Student: What surface does this antibody Fv cover? The target is a DUF4926 domain-containing protein from Rhodospirillales, possibly a single domain of it.

Target sequence: MQVVYVYQGGRDQALEGEVLELFPGARTLAATPGMQGMTEVTLEFPGGPVPDAVDRLRAMPRIVDAAPGSLGEGA

Starting design: VH: QVQLQQPGAELVKPGASVKLSCKASGYTSTRGSMHWVKQRPGRGLEWIGRIYPTDDDTKYNEKFKSKATLTVDKPSSTAYMQLSSLTSEDSAVYYCARKGFGNNVFDFYWGQGTTVTVSS VL: QAVVTQESALTTSPGETVTLTCRSSTGAVTTSNFANWVQEKPDHLFTGLIGGTSIRFPGVPARFSGSLIGNKAALTITGAQTEDEAIYFCALKYGNFQVFGGGTKLTVL

This is the structural model for those sequences.
């Protein structure tokens, strides 16, 4: 299972670490800068689905938005 | 450019239901959310709720939870809001507004609104 | 449920700087509320201006800026123009929910 989340600002590994602490077993696959000074992060759950992950991310104070990710199409 | 098309007006009777449509085009990402907003004269804007087309996740303002039902038809890129058990308090202009994702995650694009008139 | 409060009306003149504010009943407005500003002109014409507290929507004139001032979100128009006469709404995000303010009618004389 993959999800994508977006936060405001340049890459912030401390924030990404806080996200990983809230989702045990998750790992960060990529962090990509956006055009409006955002950072988009792809998060993976190798242990299978976490049903409320996107909903929980959408509610987090520093998370601008989140959505289901694609399963690595392309590279 | 994102464009949202809504019908101009709906005339309905008390106690009936109405299903309002919002056809979207010009998206750069399908991951954004569709929001619905009520406007009555002198009362400002009331956020009704929002739905994500990608996962059908829906959140409602508690005031509207038993009044409104949000759905999306992904093939036609059309969002719907059904309003049930209509009363005169439901007479308003209803807007859809699309929030972006990624590069334009803060951007809101507004439809022109549908005027709903509830009349005997 | 949170209540978002704005000035009912403000009057300014062409060339002046005016600041509209957006207050939360739950406490100080922070960047976690992702303040959003929208302009309504006649015939229900809604145009997004600012999101994420301070990020201008593409095509929005540079005279519009967003910030936090004290415990409130703020929309500042630096060098107001006659076409800026409109109603301005703010919206604040609370977790998965949004709440709009009552709107500020800006008159430019």
């Amino acid at each position: 299972m993959q999800v994508v989340y977006v936060y405001q600002g340049g890459r912030d590994q401390a924030l990404e670490g806080e996200v990983l602490e809230l989702f045990p077993g998750a790992r960060t696959l990529a962090a990509t800068p956006g055009m409006q000074g955002m950072t988009e992060v792809t998060l993976e759950f190798p242990g299978g689905p976490v049903p409320d992950a996107v909903d929980r991310l959408r509610a987090m104070p520093r998370i601008v938005d989140a959505a289901p990710g694609s399963l690595g199409e392309g590279a | 450019q994102v464009q949202l098309q809504q019908p101009g007006a709906e005339l309905v009777k008390p106690g009936a239901s109405v299903k309002l449509s919002c056809k979207a085009s010009g998206y750069t990402s399908t991951r954004g959310s569709m929001h619905w907003v009520k406007q009555r004269p002198g009362r400002g804007l009331e956020w009704i709720g929002r739905i994500y087309p990608t996962d059908d996740d829906t959140k409602y303002n508690e005031k509207f939870k038993s009044k409104a039902t949000l759905t999306v038809d992904k093939p036609s890129s059309t969002a719907y809001m059904q309003l049930s058990s209509l009363t005169s308090e439901d007479s308003a202009v209803y807007y859809c507004a699309r929030k972006g994702f990624g590069n334009n995650v803060f951007d809101f694009y507004w439809g022109q609104g549908t005027t709903v008139t509830v009349s005997s | 449920q949170a209540v978002v409060t704005q000035e009912s009306a403000l009057t300014t003149s062409p060339g002046e700087t005016v600041t509209l504010t957006c207050r939360s009943s739950t406490g100080a407005v922070t960047t976690s509320n992702f303040a959003n500003w929208v302009q309504e002109k006649p015939d229900h014409l809604f145009t997004g201006l600012i999101g994420g507290t301070s990020i201008r929507f593409p095509g929005v004139p540079a005279r519009f800026s967003g910030s936090l001032i004290g415990n409130k979100a703020a929309l500042t128009i630096t060098g107001a123009q006659t076409e800026d006469e409109a109603i301005y709404f703010c919206a604040l995000k609370y977790g998965n929910f949004q709440v709009f303010g009552g709107g500020t009618k800006l008159t430019v004389l």

Tutor: It covers a largely nonpolar strand surface, including target V4, V6, M38, V64 and A67, with charged D65 among them. Beside this lie a helix bearing D55 and R58, and loops bearing M35, Q36 and P61. Numbering is sequential along each chain. All structures and binding effects here are computed, so treat them as plausible estimates rather than measurements.

Student: What happens with light-chain N96→Y, in CDR-L3?

Tutor: Predicted affinity holds about level. Asparagine hydrogen-bonds to the backbone of target D55 and rests against R58 and A59. Tyrosine keeps that bond and the A59 contact, and trades R58 for more contact with D55, including another hydrogen bond. The exchange seems even, and the parent sequence stays.

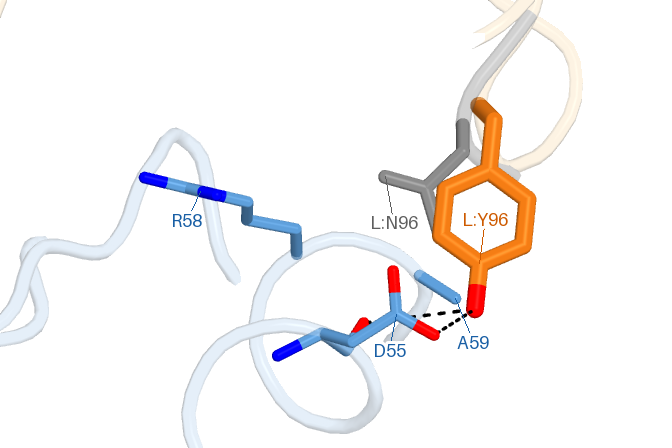
Light-chain N96→Y beside target D55, R58 and A59, with the old side chain gray, the new one orange and target residues blue. Only one of the repeated predictions is pictured each time, with dashes for its possible hydrogen bonds; only those that persist from model to model count as bonds in the text.

Student: And heavy-chain D55→L in CDR-H2 with G100→H in CDR-H3?

Tutor: This design is a far poorer predicted binder. In the parent sequence, heavy-chain D55 forms a salt bridge with target R58 and touches P68, while G100 only grazes target D65. Leucine cannot pair with a charge, and histidine may crowd the space glycine leaves. The design has no reliable placement on the target, so either explanation is conjecture.

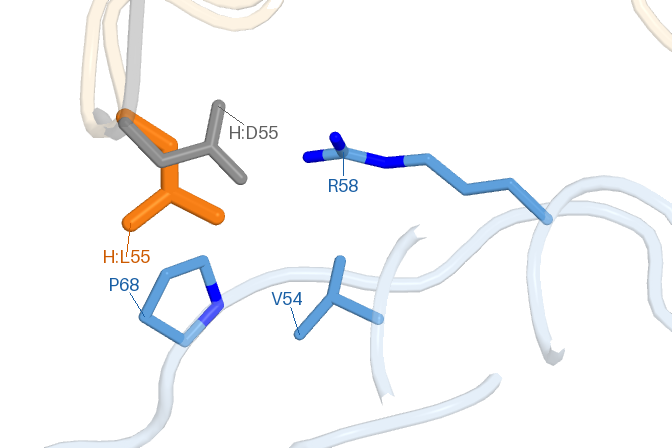
Heavy-chain D55→L, laid onto the parent sequence's pose, with target V54, R58 and P68.

Student: What about light-chain G95→R, in CDR-L3?

Tutor: The predicted effect is neutral. Glycine hardly reaches target R58 and A59. Arginine lies against A59 but finds no partner for its charge, which may be why the added bulk earns no place in the parent sequence.

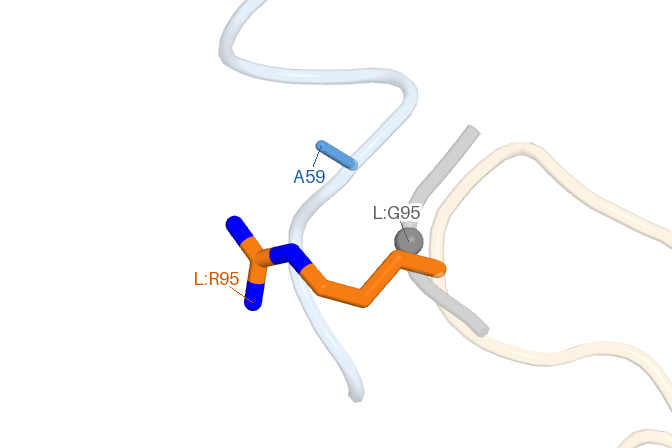
Light-chain G95→R with target A59.

Student: Next door, what does light-chain N96→G do?

Tutor: Predicted affinity falls. Glycine keeps no consistent contact with the target helix, and the salt bridge from heavy-chain K59 to target D55 also disappears. Since asparagine and tyrosine both serve, this position probably needs a side chain that reaches the helix.

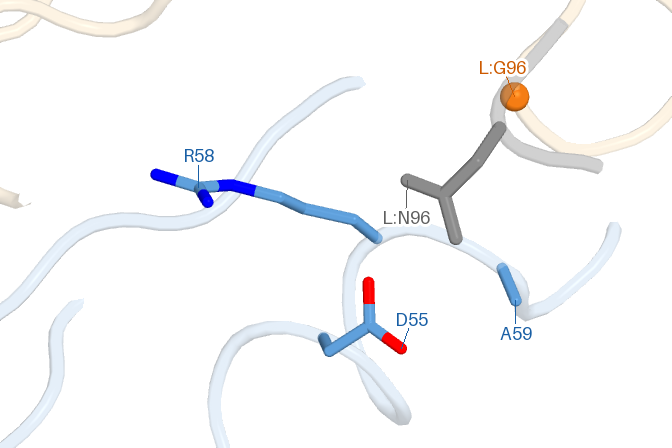
Light-chain N96→G with target D55, R58 and A59.

Student: How about heavy-chain D55→M with N103→Y in CDR-H3?

Tutor: The predicted effect is negative. Methionine still touches target P68 but gives up the R58 salt bridge. Asparagine at 103 rests on target M35 and bonds to its backbone, whereas tyrosine only brushes M38. The heavy chain gains contacts with target V4, V6 and R58, but the light chain loses its hold on Q8, Q36 and the V64 backbone. Either edit could be responsible.

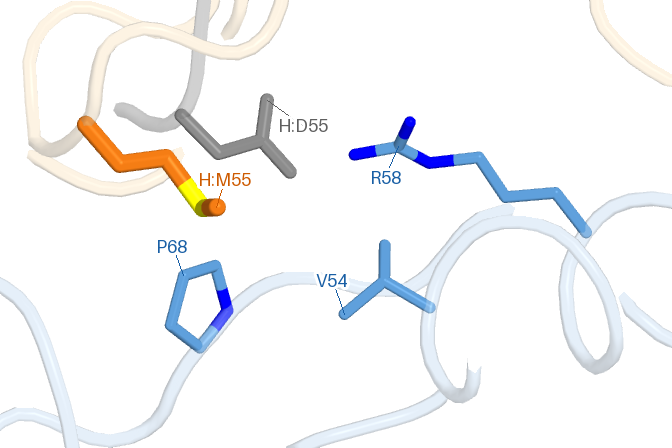
Heavy-chain D55→M with target V54, R58 and P68.

Student: What of heavy-chain F101→Y in CDR-H3 with light-chain S32→I in CDR-L1?

Tutor: That makes a poorer predicted binder. Both rings cover target V4, V6, D65, A66 and A67, but tyrosine's hydroxyl gains no hydrogen bond there. Isoleucine keeps serine's contact with target P61 without its bond to the backbone, and heavy-chain D55 leaves P68. An unpaired hydroxyl or the missing bond could explain the drop.

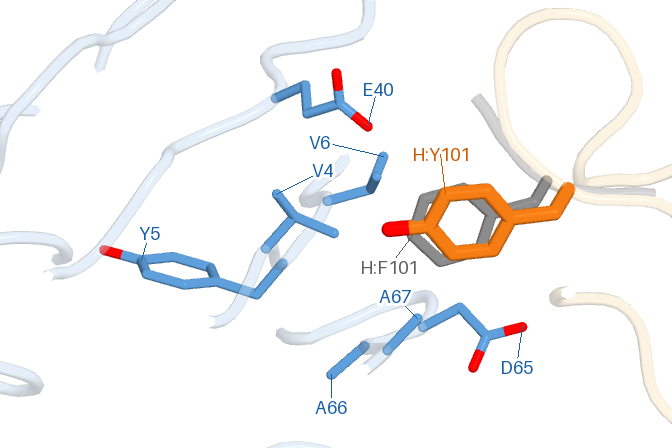
Heavy-chain F101→Y with target V4, V6, E40 and D65 through A67.

Student: And heavy-chain N103→D alone?

Tutor: Predicted affinity rises. Aspartate rests on target M35 and bonds to its backbone just as asparagine does, so the contacts do not explain the gain. The shape is nearly identical, and a charged acceptor may simply make that bond stronger. This design becomes the parent sequence.

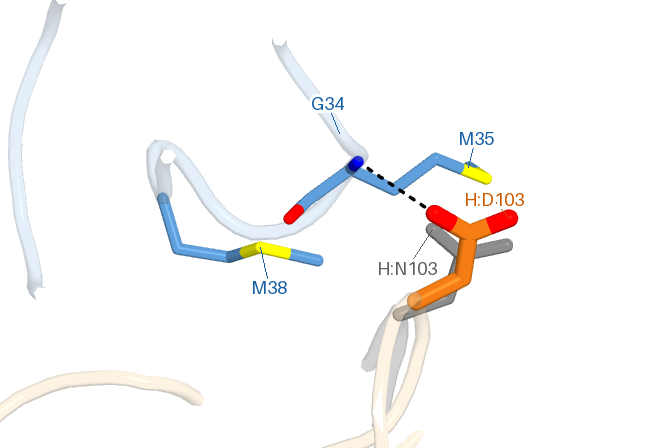
Heavy-chain N103→D with target G34, M35 and M38.

Student: What follows from heavy-chain Y52→W in CDR-H2 with F101→Y?

Tutor: The predicted effect is strongly negative. Heavy-chain Y52 normally lies against target R58 and D65 and hydrogen-bonds to D65, while F101 covers the strands. With both edits, no dependable pose emerges. Tryptophan is bulkier and lacks the hydroxyl, and the earlier Y101 design does keep a pose, so I suspect W52, though it is not isolated.

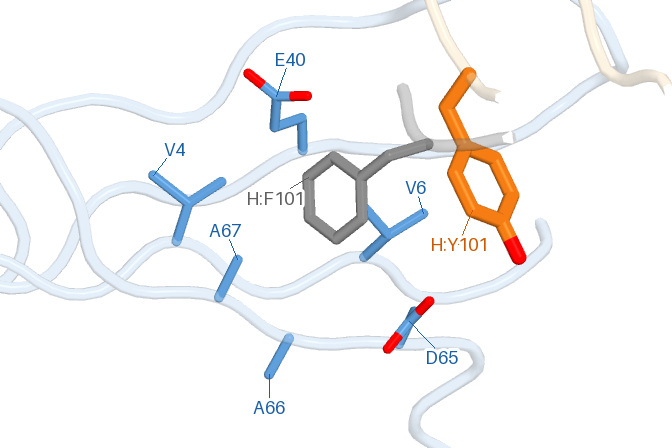
Heavy-chain F101→Y, laid onto the parent sequence's pose, with target V4, V6, E40 and D65 through A67.

Student: How does heavy-chain D103→T fare with light-chain K93→Q in CDR-L3?

Tutor: It is a comparable predicted binder. Threonine leaves target M35 and just skims Q36, M38 and V64. Glutamine loses lysine's bonds to the backbone of target R58 and V64. Heavy-chain N104 now bonds to the V64 backbone, which may compensate. The parent sequence keeps D103 and K93.

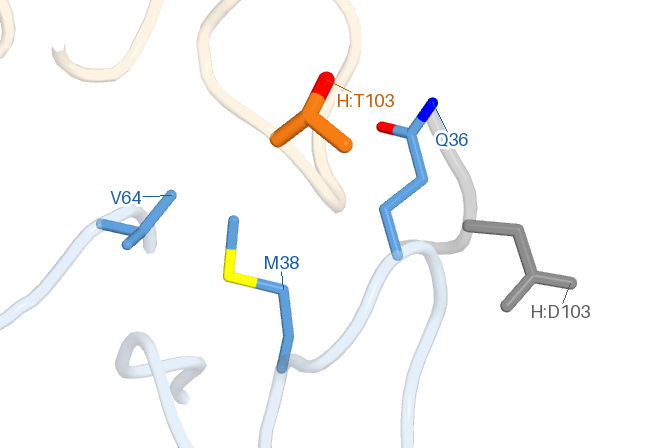
Heavy-chain D103→T, with the old binder laid onto the new pose, near target Q36, M38 and V64.

Student: And heavy-chain R31→Y in CDR-H1 with V105→A in CDR-H3?

Tutor: Predicted affinity falls. Tyrosine rests on target A67 as arginine does, while alanine loosens valine's contact with V64 and only grazes it, V6 and M38. Lost charge or thinner packing might matter, but this pair cannot separate them.

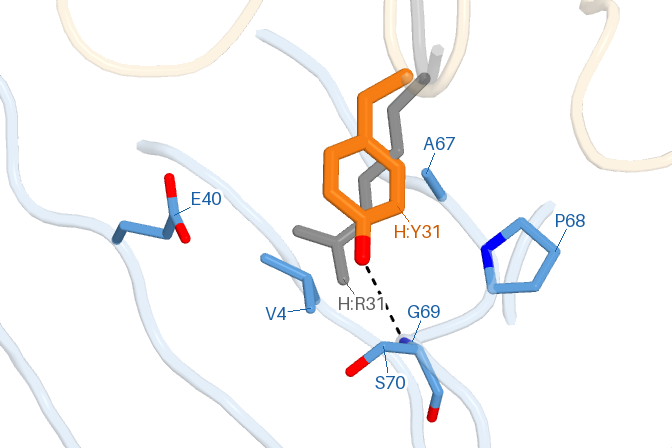
Heavy-chain R31→Y with target V4, E40 and A67 through S70.

Student: What about heavy-chain T54→I in CDR-H2 with light-chain K93→R?

Tutor: This is a better predicted binder. Threonine scarcely meets target R58, A67 and P68, whereas isoleucine settles against the nonpolar ring of P68. Lysine bonds to the backbone of target R58 and V64; arginine bonds to that of M60, I63 and V64, as suits a broad group able to donate to several carbonyls. Heavy-chain R50 also no longer sits close to the like-charged target R58. The edits share the credit, and both enter the parent sequence.

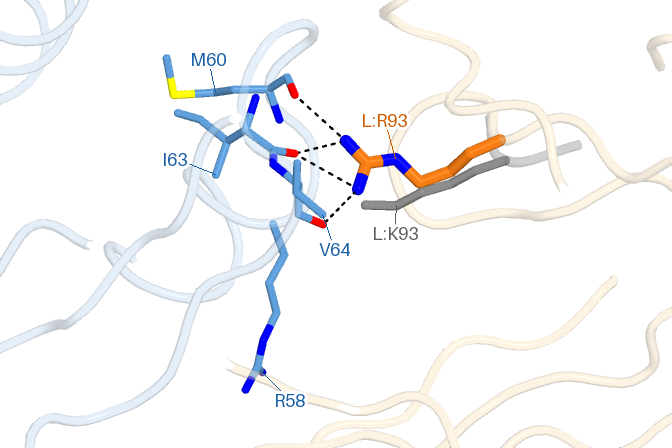
Light-chain K93→R with target R58, M60, I63 and V64.

Student: What does heavy-chain F106→H, in CDR-H3, do?

Tutor: Predicted affinity is essentially unchanged. Phenylalanine lies against target Q8, Q36 and V64, with a backbone bond to Q36. Histidine instead hydrogen-bonds to Q8 and touches M38 and V64. Heavy-chain R31 gains a salt bridge to target E73, while light-chain G52 and I55 lose Q8 and Q36. These shifts appear to cancel, and F106 stays.

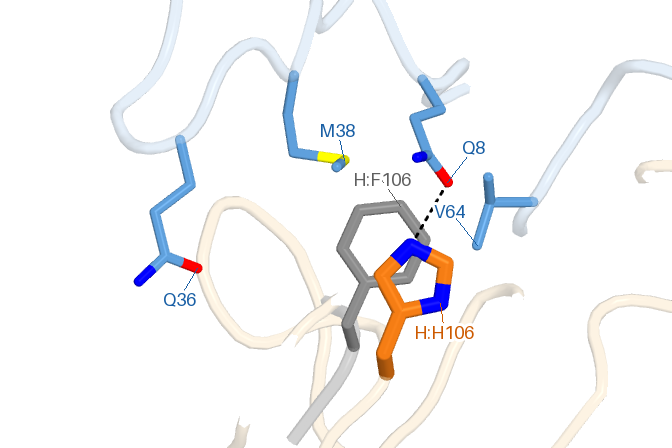
Heavy-chain F106→H with target Q8, Q36, M38 and V64.

Student: And heavy-chain I54→T with D103→R?

Tutor: The predicted effect is negative. Returning to threonine loosens the contact with target P68, and heavy-chain R31 loses a bond to that residue's backbone. Arginine leaves aspartate's place on target M35 and barely reaches Q36. It may be too long for that spot, but the reversion could equally account for the loss.

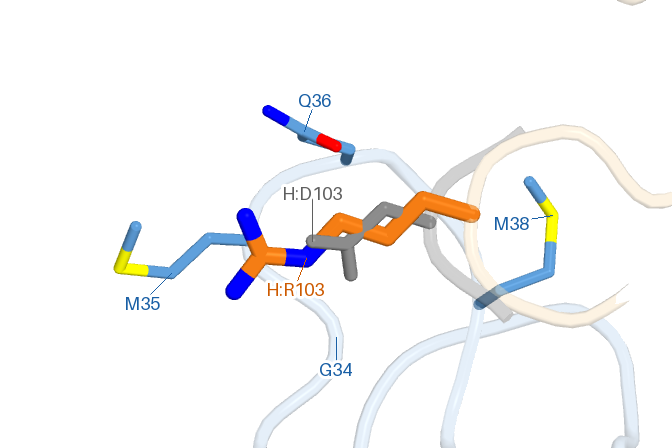
Heavy-chain D103→R with target G34, M35, Q36 and M38.

Student: How about heavy-chain V105→A by itself?

Tutor: The predicted effect is negligible. Alanine gives up valine's packing on target M38 and V64 and its backbone bond to Q36, and light-chain I55 loses Q36 too. Heavy-chain D103, however, picks up G34 and Q36, perhaps making up the difference. This casts suspicion on R31→Y in the earlier pair, although the parent sequence has since changed. V105 stays.

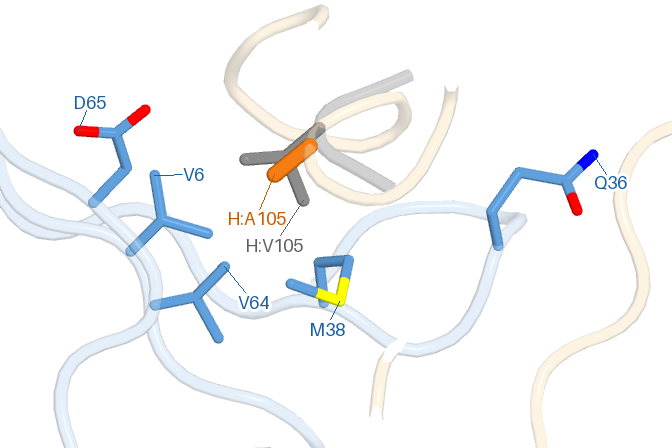
Heavy-chain V105→A with target V6, Q36, M38, V64 and D65.

Student: And heavy-chain V105→A together with F106→H?

Tutor: Again, predicted affinity barely moves. Alanine sits loosely where valine packs, histidine bonds to target Q8, and heavy-chain D103 gains G34 and Q36, while the light chain loses Q8 and Q36. This stretch of CDR-H3 seems able to redistribute its contacts. Neither edit is kept.

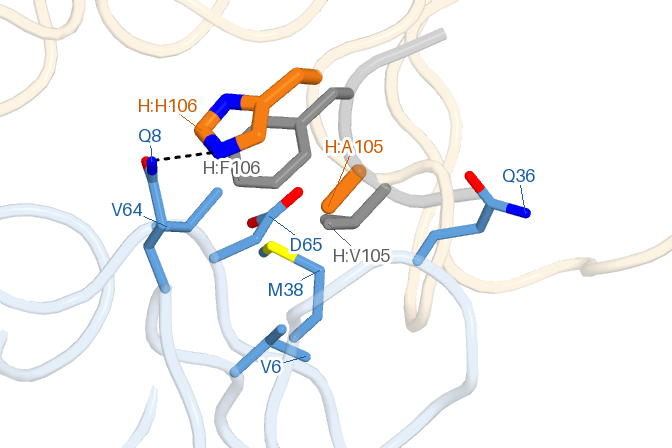
Heavy-chain V105→A and F106→H with target V6, Q8, Q36, M38, V64 and D65.

Student: What happens with heavy-chain D55→Y?

Tutor: Predicted affinity falls sharply. Tyrosine lies against target A67 and P68, but the R58 salt bridge is gone and heavy-chain R50 again sits near that positive charge. Heavy-chain I54 loses P68, and heavy-chain F106 and light-chain G52 lose Q8. Light-chain N96 regains a bond to the target D55 backbone, apparently too little to compensate. Leucine and methionine also appear in poorer designs, so the negative charge probably matters.

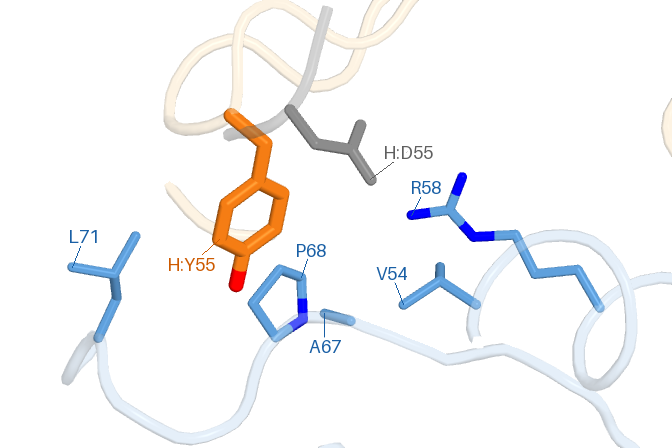
Heavy-chain D55→Y with target V54, R58, A67, P68 and L71.

Student: Which design comes out best overall?

Tutor: The one carrying heavy-chain T54→I and N103→D with light-chain K93→R. It is a far better predicted binder than the start, with a confidently modelled interface.

Final design: VH: QVQLQQPGAELVKPGASVKLSCKASGYTSTRGSMHWVKQRPGRGLEWIGRIYPIDDDTKYNEKFKSKATLTVDKPSSTAYMQLSSLTSEDSAVYYCARKGFGDNVFDFYWGQGTTVTVSS VL: QAVVTQESALTTSPGETVTLTCRSSTGAVTTSNFANWVQEKPDHLFTGLIGGTSIRFPGVPARFSGSLIGNKAALTITGAQTEDEAIYFCALRYGNFQVFGGGTKLTVL

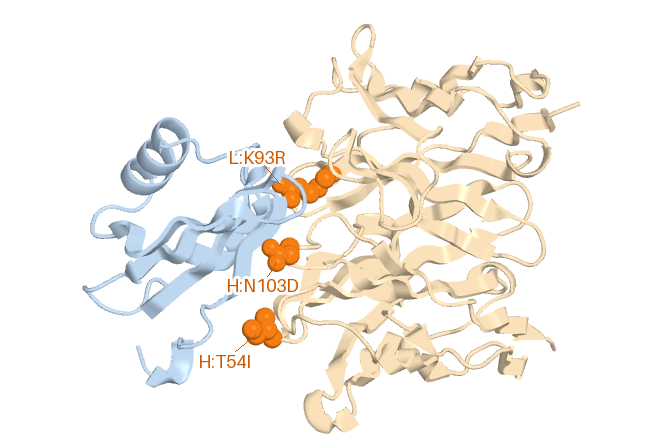
The whole final complex, with the target pale blue, the binder pale orange and side chains that differ from the start as orange spheres.

Student: So what does this target want from a binder?

Tutor: The predictions favor acidic heavy-chain D55 and D57 around target R58, with heavy-chain Y52 and K99 engaging target D65. They favor heavy-chain F101 across the nonpolar strands and a compact aspartate at heavy-chain 103 against M35. Nonpolar heavy-chain I54 on P68 and light-chain R93 donating to the target backbone are favored as a pair. Light-chain 96 does equally well with asparagine or tyrosine, while light-chain 95 and heavy-chain 105 and 106 tolerate the alternatives tried.

Above all, the predictions argue against removing the acid at heavy-chain 55, and also against glycine at light-chain 96. Less certainly, because those edits come in pairs, they discourage bulky residues at heavy-chain 100 and 103, tryptophan at heavy-chain 52, tyrosine at heavy-chain 31 or 101, and losing the hydroxyl of light-chain S32.